Mutating a nanobody against the outer-membrane lipoprotein LolB

The target was LolB from Candidatus Kinetoplastibacterium: MLSRLFYTVSLFALCLLSSSCVHKSLINDRAFERTGSFYIVEKENSKTLRAFQGNFFWNDYDEYYEMGLSNFFGKRELYLKVSSENALLRTADGFYLQSLDVDSLVSQFLGYKIPMNSLRLWLKGYFAFNDVPEKLSKDKFNKTNFFVVSEWEVTLSSYDVFGPRKIILQRKQENSSITIKLIVKN

The starting nanobody, numbered sequentially along its chain, was: QVQLQESGGGLVQAGGSLRLSCAASGTSFSFKIMGWYRQAPGKERELVASINNGGRTNYADSVKGRFTISRDNAKNTVYLQMNSLKPEDTAVYYCAVLIFRTRSTSLFQAYWGQGTQVTVSS

Structure prediction before any mutation:
């Protein structure tokens, strides 16, 4: 009788100690996934210079994240993988770039800086700013819905329990603009 | 329909220099990115250096400070100046270019050269 009670108490105590670890494992950031559609428009002198649209995926594994852009026929056009020490970009034809960080890589590829590591956090509904952003606002549910950082106007809406499902990044200059829109559908 | 003509490879002693050139012909497309890649025997192909149409460069750590990429947009030509060469730089060097497509179901088109051998003797 005492040995059964001792074993059950030990098993119960071990279960209580491991339950938070099991919960953390079940909420592992490697499972954070977003899929949906994307739309990218670049304009110059009020005329559309480039427009791309299709499907995207975004997978965040904590140690690294990856994204892909596909056309509506399912062809992967762009793949990006980012860790703390490396960023890799591939196109469908086997062309690729590699850099120590994503800001350098994206700037080289697009000619513009996109705050990819910030976008990673915004997709999860995390908004931390080093400086107070201009025009920060929230909707009637106290969710961040607009701000300006650097040269980017950021609009966020259609929140679910994980974060915003609609994200619009817009960068305007005198002669040009770029608009990036993500619509999460999962 | 883009053709890439590579030149400047060869045999050189360690500590020496070579300059690779890659001329693109067959179209007047503005190349978005041009770059040099290399593949040594038994190894995977690796990026050596790249340069975008605005002149922003990127280098592999193993070649920083020794290699310089540049481009001449009027000639659609990319160059790789290789200084202080080491036996570890021995490889086939490939030129590549990327264009953005504006009216196609594909967003990008890449073109690759045939490669030029660089051999650095100790």
């Amino acid at each position: 009788m005492l040995s059964r009670l001792f074993y059950t108490v030990s098993l119960f105590a071990l279960c209580l100690l491991s339950s938070s670890c099991v919960h953390k494992s079940l909420i592992n950031d490697r499972a954070f996934e977003r899929t949906g559609s994307f739309y990218i428009v670049e304009k110059e002198n009020s005329k559309t210079l480039r427009a791309f649209q299709g499907n995207f995926f975004w997978n965040d594994y904590d140690e690294y994240y990856e994204m892909g852009l596909s056309n509506f026929f399912g062809k992967r056009e762009l793949y990006l993988k980012v860790s703390s020490e490396n960023a890799l970009l591939r196109t469908a034809d086997g062309f690729y770039l590699q850099s120590l960080d994503v800001d350098s890589l994206v700037s080289q590829f697009l000619g513009y800086k996109i705050p990819m590591n910030s976008l990673r956090l915004w997709l999860k509904g995390y908004f931390a700013f080093n400086d107070v952003p201009e025009k920060l606002s929230k909707d009637k549910f106290n969710k961040t819905n607009f701000f300006v950082v650097s040269e980017w106007e950021v609009t966020l809406s259609s929140y679910d329990v994980f974060g915003p499902r609609k994200i619009i990044l817009q960068r305007k200059q005198e002669n040009s603009s770029i608009t990036i829109k993500l619509i999460v559908k999962n | 329909q883009v053709q890439l003509q590579e030149s400047g490879g060869g045999l050189v002693q360690a500590g020496g220099s070579l300059r690779l050139s890659c001329a693109a012909s067959g179209t007047s497309f503005s190349f978005k990115i041009m770059g040099w890649y290399r593949q040594a025997p038994g190894k995977e192909r690796e990026l050596v250096a790249s340069i975008n149409n605005g002149g922003r460069t990127n280098y592999a750590d193993s070649v920083k400070g020794r290699f310089t990429i540049s481009r001449d947009n009027a000639k659609n030509t990319v160059y790789l100046q290789m200084n202080s060469l080491k036996p570890e730089d021995t490889a086939v060097y490939y030129c590549a270019v990327l264009i953005f497509r504006t009216r196609s179901t594909s967003l990008f088109q890449a073109y690759w050269g045939q490669g030029t051998q660089v051999t650095v003797s100790s």

All structures and mutation effects described here were computed predictions, not measurements.

Mutating L to A at position 107 of the nanobody made little difference to predicted binding. This CDR3 residue lost its packing against target F52 but kept its backbone hydrogen bond to target E77, so the leucine side chain apparently contributed little. The starting nanobody remained the parent sequence.

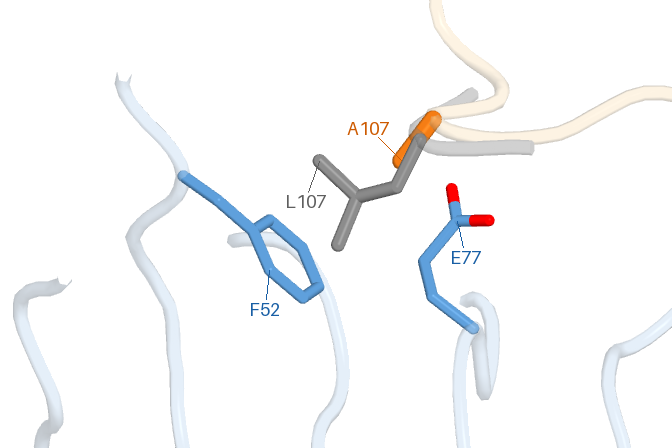
L to A at position 107, with the old side chain gray, the new one orange, and target F52 and E77 blue. In every panel, a dashed line is a polar contact in that particular model; the description keeps to bonds found in a majority of the models.

For the design with L to V at position 98 and A to P at position 110, the predicted interface was far worse. In the parent, both residues touched target F95, and the backbone of binder A110 hydrogen-bonded to target D93. Proline may have disrupted that bond, but the complex could not be modelled reliably.

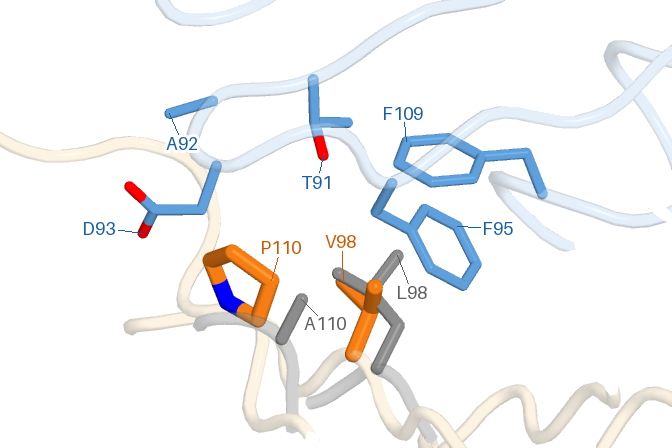
L to V at position 98 and A to P at position 110, with target T91, D93, F95 and F109.

The design with N to R at position 53 and T to S at position 102 was predicted to bind more strongly, and became the parent sequence. The contacts did not explain why: position 53 had no consistent partner before or after, and position 102 only grazed the target around L49 and R50.

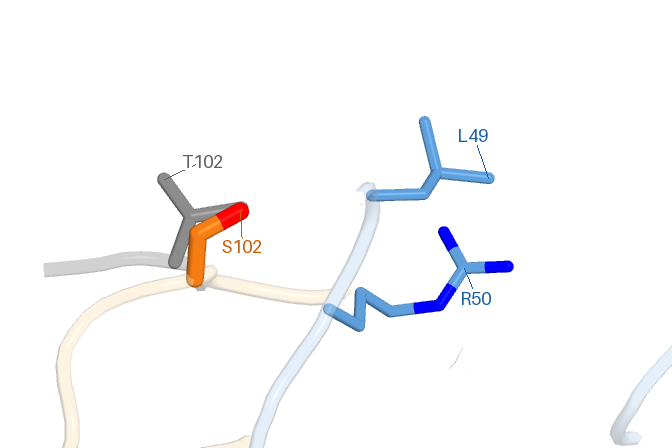
T to S at position 102, with target L49 and R50.

Mutating K to N at position 32, R to S at position 56 and N to I at position 58 made predicted binding stronger, and all three were carried forward. The first removed a positive charge near target R50, while binder S56 gave up arginine's packing but kept the backbone bond to target Q108. Binder I58 traded a hydrogen bond to the target's Q98 backbone for packing against its S99, L105 and Q108. Less repulsion, better packing or both could account for the gain.

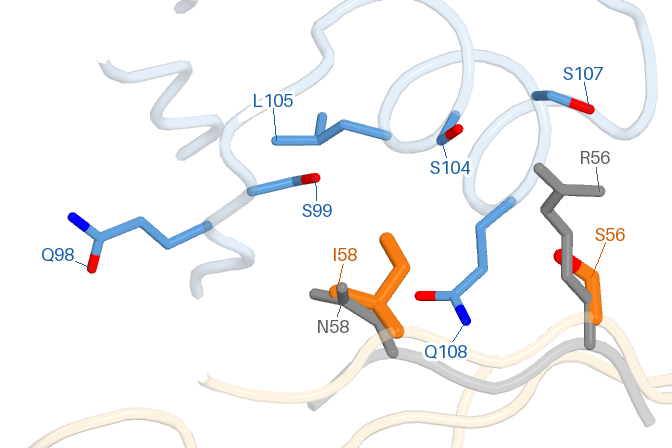
N to I at position 58 and R to S at position 56, with target Q98, S99, L105 and Q108.

With I to V at position 58, the modelled interface was worse. Valine, one carbon smaller, still reached target Q108 but no longer S99 or L105, suggesting that isoleucine's extra reach mattered.

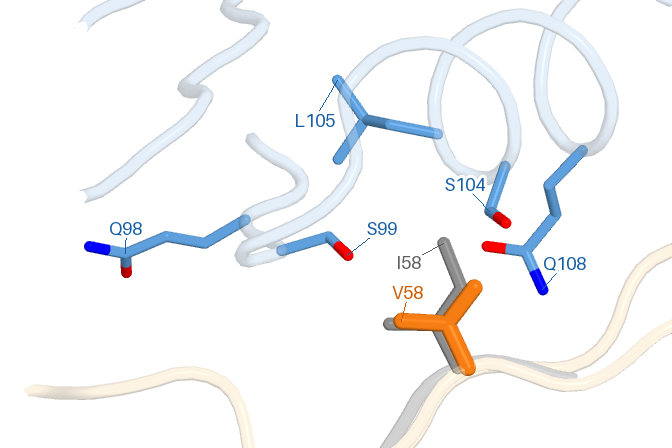
I to V at position 58, with target S99, L105 and Q108.

The design with I to Y at position 58 was expected to bind about as strongly as the parent. Tyrosine left target L105 and Q108, lying against Q98 and S99 and hydrogen-bonding to the Q98 backbone. The exchange seemed roughly even, and isoleucine stayed.

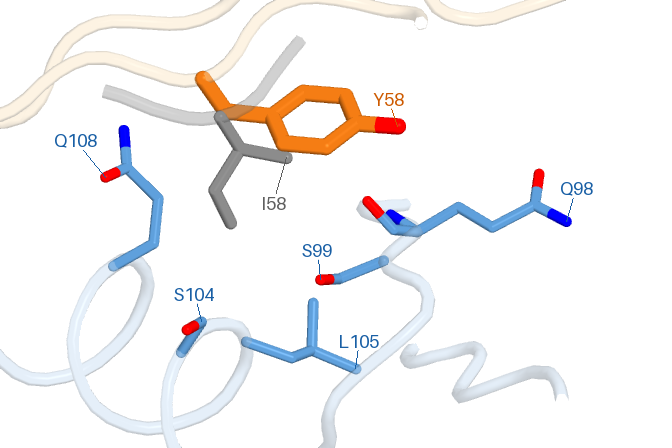
I to Y at position 58, with target Q98, S99, L105 and Q108.

Mutating I to M at position 51, S to N at position 106 and F to R at position 108 made predicted binding far weaker. Binder F108 had nestled among target E77, L78, T91 and F109, whereas arginine engaged only F109, plausibly because a charge suited this partly hydrophobic site poorly. Position 51 stayed peripheral, but position 106 lost its hydrogen bond to target K75, and neighboring backbone bonds to target N71 and E77 also disappeared.

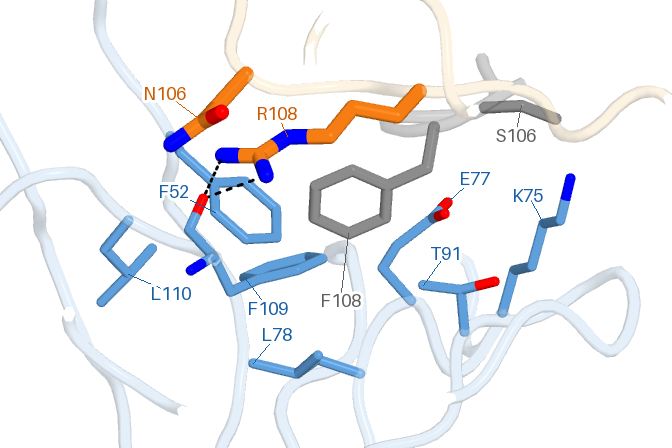
F to R at position 108 and S to N at position 106, with target K75, E77, L78, T91 and F109.

For N to Y at position 52, the computed interface was worse. Tyrosine lay against target Q108 and G111, but the asparagine's hydrogen bond to the Q108 backbone was gone, as was the backbone bond from binder S50 to that residue. Added packing apparently could not replace them.

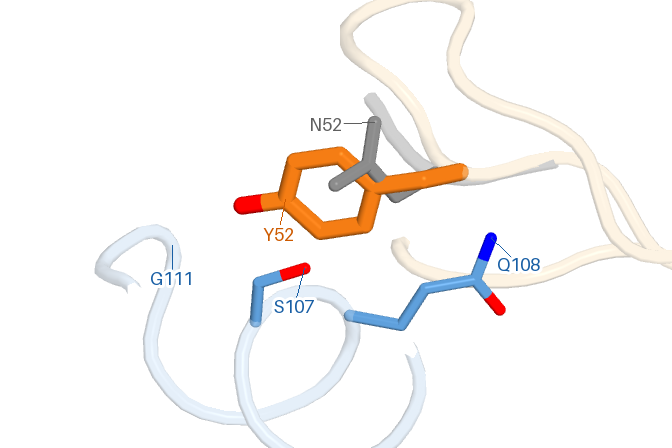
N to Y at position 52, with target S107, Q108 and G111.

The design with S to M at position 50, L to Y at position 98 and L to N at position 107 was predicted to bind far less strongly. Binder Y98 and N107 gained hydrogen bonds, but M50 replaced serine's bonds to target Q108 with packing, and binder S56 lost its bond there too. Disturbing this polar network was a plausible cause, though no mutation was isolated.

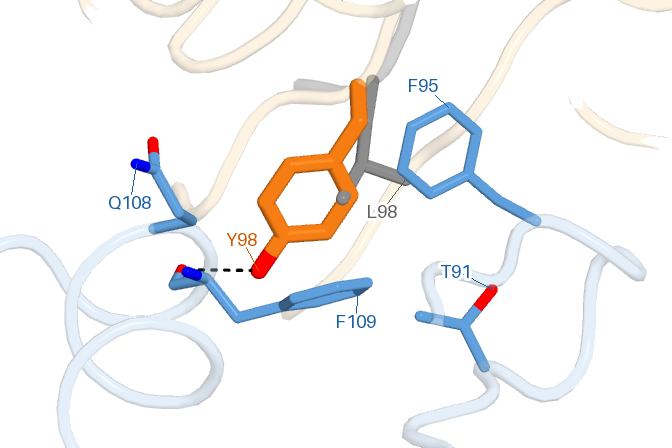
L to Y at position 98, with target T91, F95 and F109.

Mutating L to W at position 107 made predicted binding stronger, giving a new parent sequence. Tryptophan kept the contacts with target F52 and E77, including the backbone bond, and spread onto target F38, Q53, L69, S70 and N71. The broad indole apparently covered surface that leucine could not reach, consistent with how little the earlier alanine had cost.

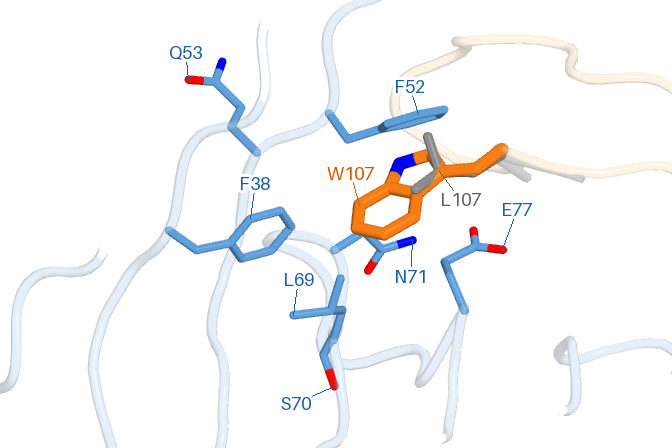
L to W at position 107, with target F38, F52, Q53, L69, S70, N71 and E77.

With N to F at position 52, F to Y at position 100 and T to I at position 105, the modelled interface was far worse. Binder Y100 and I105 added hydrogen bonds to target F109 and N71, respectively, but binder F52 lost the bond to the target's Q108 backbone. That echoed tyrosine at position 52, although the other mutations may have contributed.

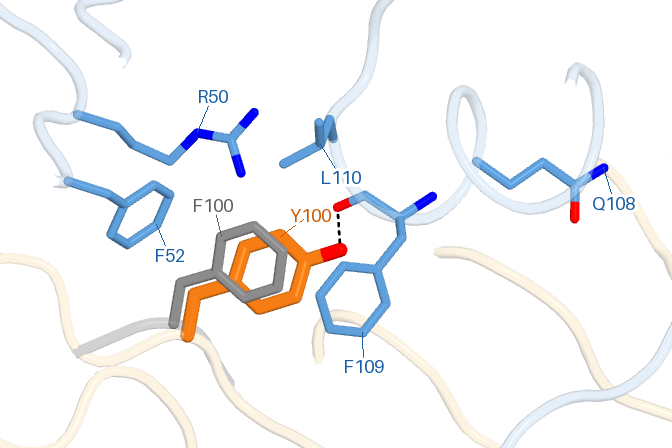
F to Y at position 100, with target R50, F52 and F109.

The design with S to T at position 102, R to G at position 103 and W to F at position 107 was expected to bind about as strongly as the parent, which was retained. Positions 102 and 103 made little or no contact. Phenylalanine covered less than tryptophan but still met target F38, F52, N71 and E77, so a smaller aromatic ring may suffice.

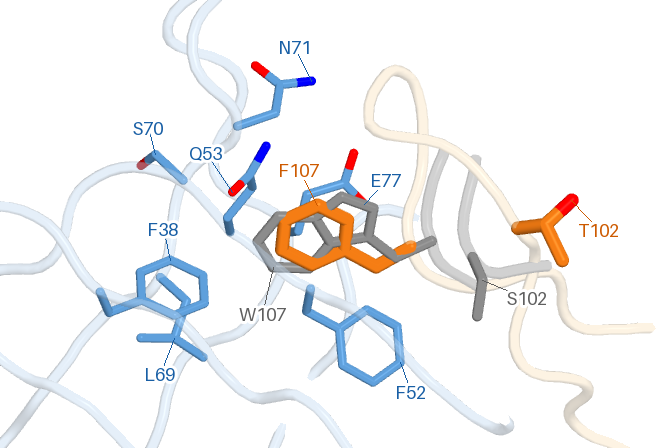
W to F at position 107 and S to T at position 102, with target F38, F52, N71 and E77.

Mutating I to D at position 33, I to V at position 58 and L to V at position 98 made predicted binding far weaker. Binder I33 had rested on target F95, L97 and F109; aspartate bonded to target Q108 but kept only F95 from that patch, probably a poor setting for a charge. Both valines also lost packing, and V58 had already been unfavorable alone.

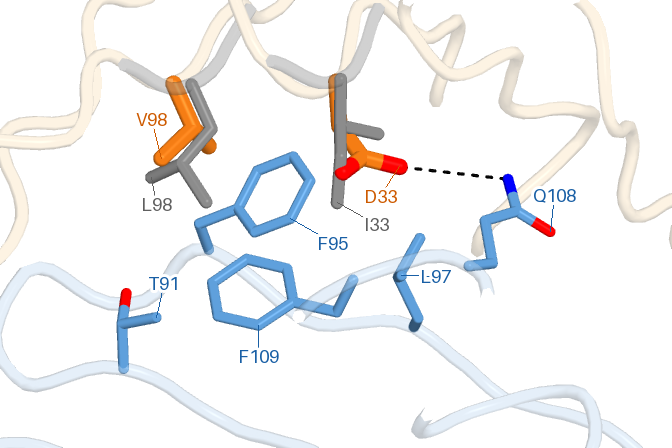
I to D at position 33 and L to V at position 98, with target T91, F95, L97 and F109.

For Q to H at position 109, the computed interface was about as good as before, and the mutation was not kept. Either side chain only brushed target D93. Elsewhere, binder S102 gained contacts with target R50 and A51 while binder W107 lost target L69, with no evident net effect.

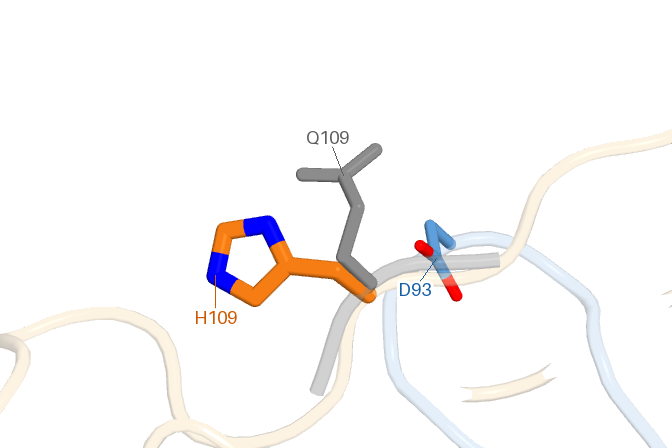
Q to H at position 109, with target D93.

The design with I to K at position 33, N to Q at position 52 and W to Y at position 107 was predicted to bind far less strongly. No reliable binding orientation emerged, so the new contacts were unknown. A charge at the hydrophobic patch and a longer amide beside target Q108 were both reasonable suspects.

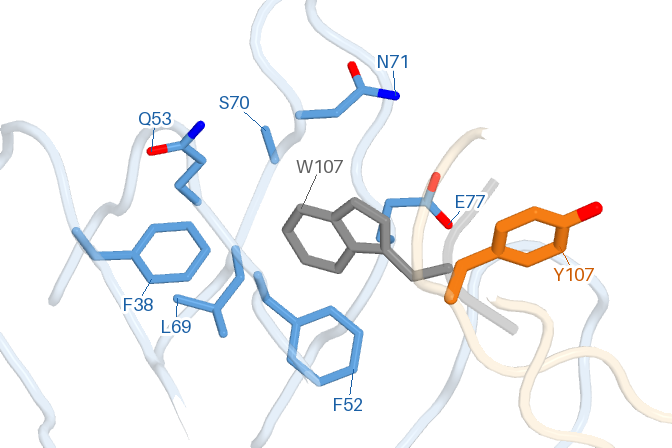
W to Y at position 107, overlaid on the parent's pose, with target F38, F52, N71 and E77.

Mutating S to W at position 50, S to T at position 56 and S to Y at position 104 made predicted binding far weaker. Binder Y104 settled against target F73, while W50 and T56 touched target Q108 without the serines' hydrogen bonds. Once more, bulk seemed a poor substitute for polar contacts there.

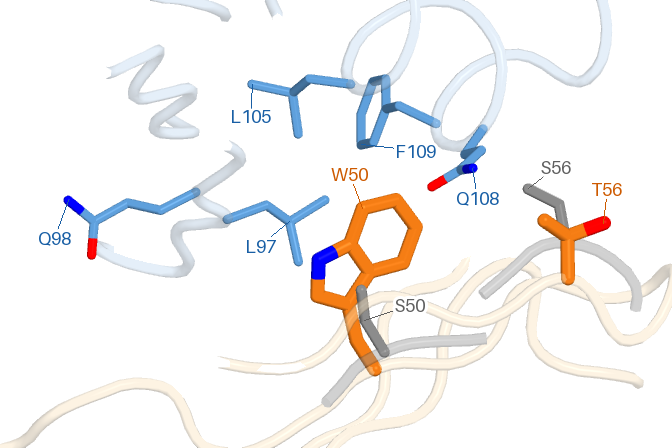
S to W at position 50 and S to T at position 56, with target L97, L105 and Q108.

With N to L at position 52, the modelled interface was far worse. Leucine still touched target Q108 but could not bond to its backbone, and binder S50 lost its bonds to Q108 as well. Since leucine is close to asparagine in size, this pointed to the amide chemistry as what mattered.

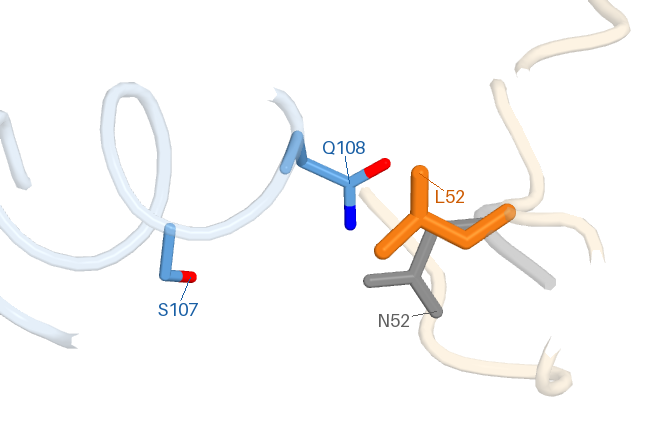
N to L at position 52, with target S107 and Q108.

The best design carried binder N32, R53, S56, I58, S102 and W107, and its confidently modelled interface was predicted to be far better than the starting one. Its sequence was: QVQLQESGGGLVQAGGSLRLSCAASGTSFSFNIMGWYRQAPGKERELVASINRGGSTIYADSVKGRFTISRDNAKNTVYLQMNSLKPEDTAVYYCAVLIFRSRSTSWFQAYWGQGTQVTVSS

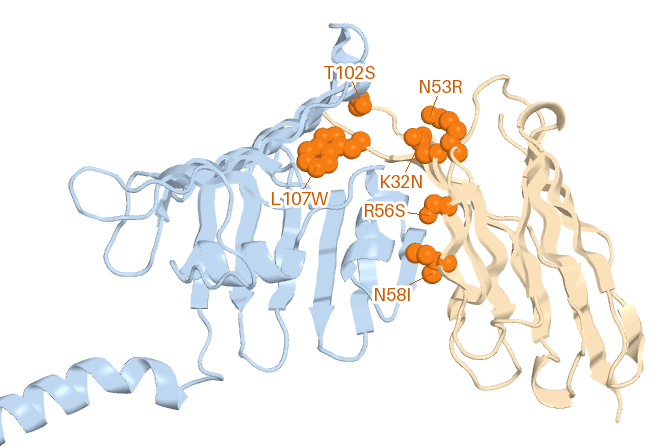
The final complex, with the target pale blue, the binder pale orange, and side chains that differ from the start as orange spheres.

The predictions favored a binder combining hydrophobic packing with a close polar fit. Binder I33, L98 and F108 covered the target surface formed by L78, T91, F95, L97 and F109, while framework Y37 and R45, never mutated, hydrogen-bonded to target Y96. Position 107 favored an aromatic ring reaching target F38 and F52, with tryptophan the only single mutation to improve on its parent. Position 58 favored isoleucine or tyrosine over valine, and target Q108 was best met by the small polar binder residues S50, N52 and S56.

The clearest thing to avoid was a hydrophobic or aromatic replacement for binder N52. The predictions also disfavored designs with bulk at position 50, charge at 33 or 108, substitutions at 98 or proline at 110, though each of those appeared only alongside other mutations.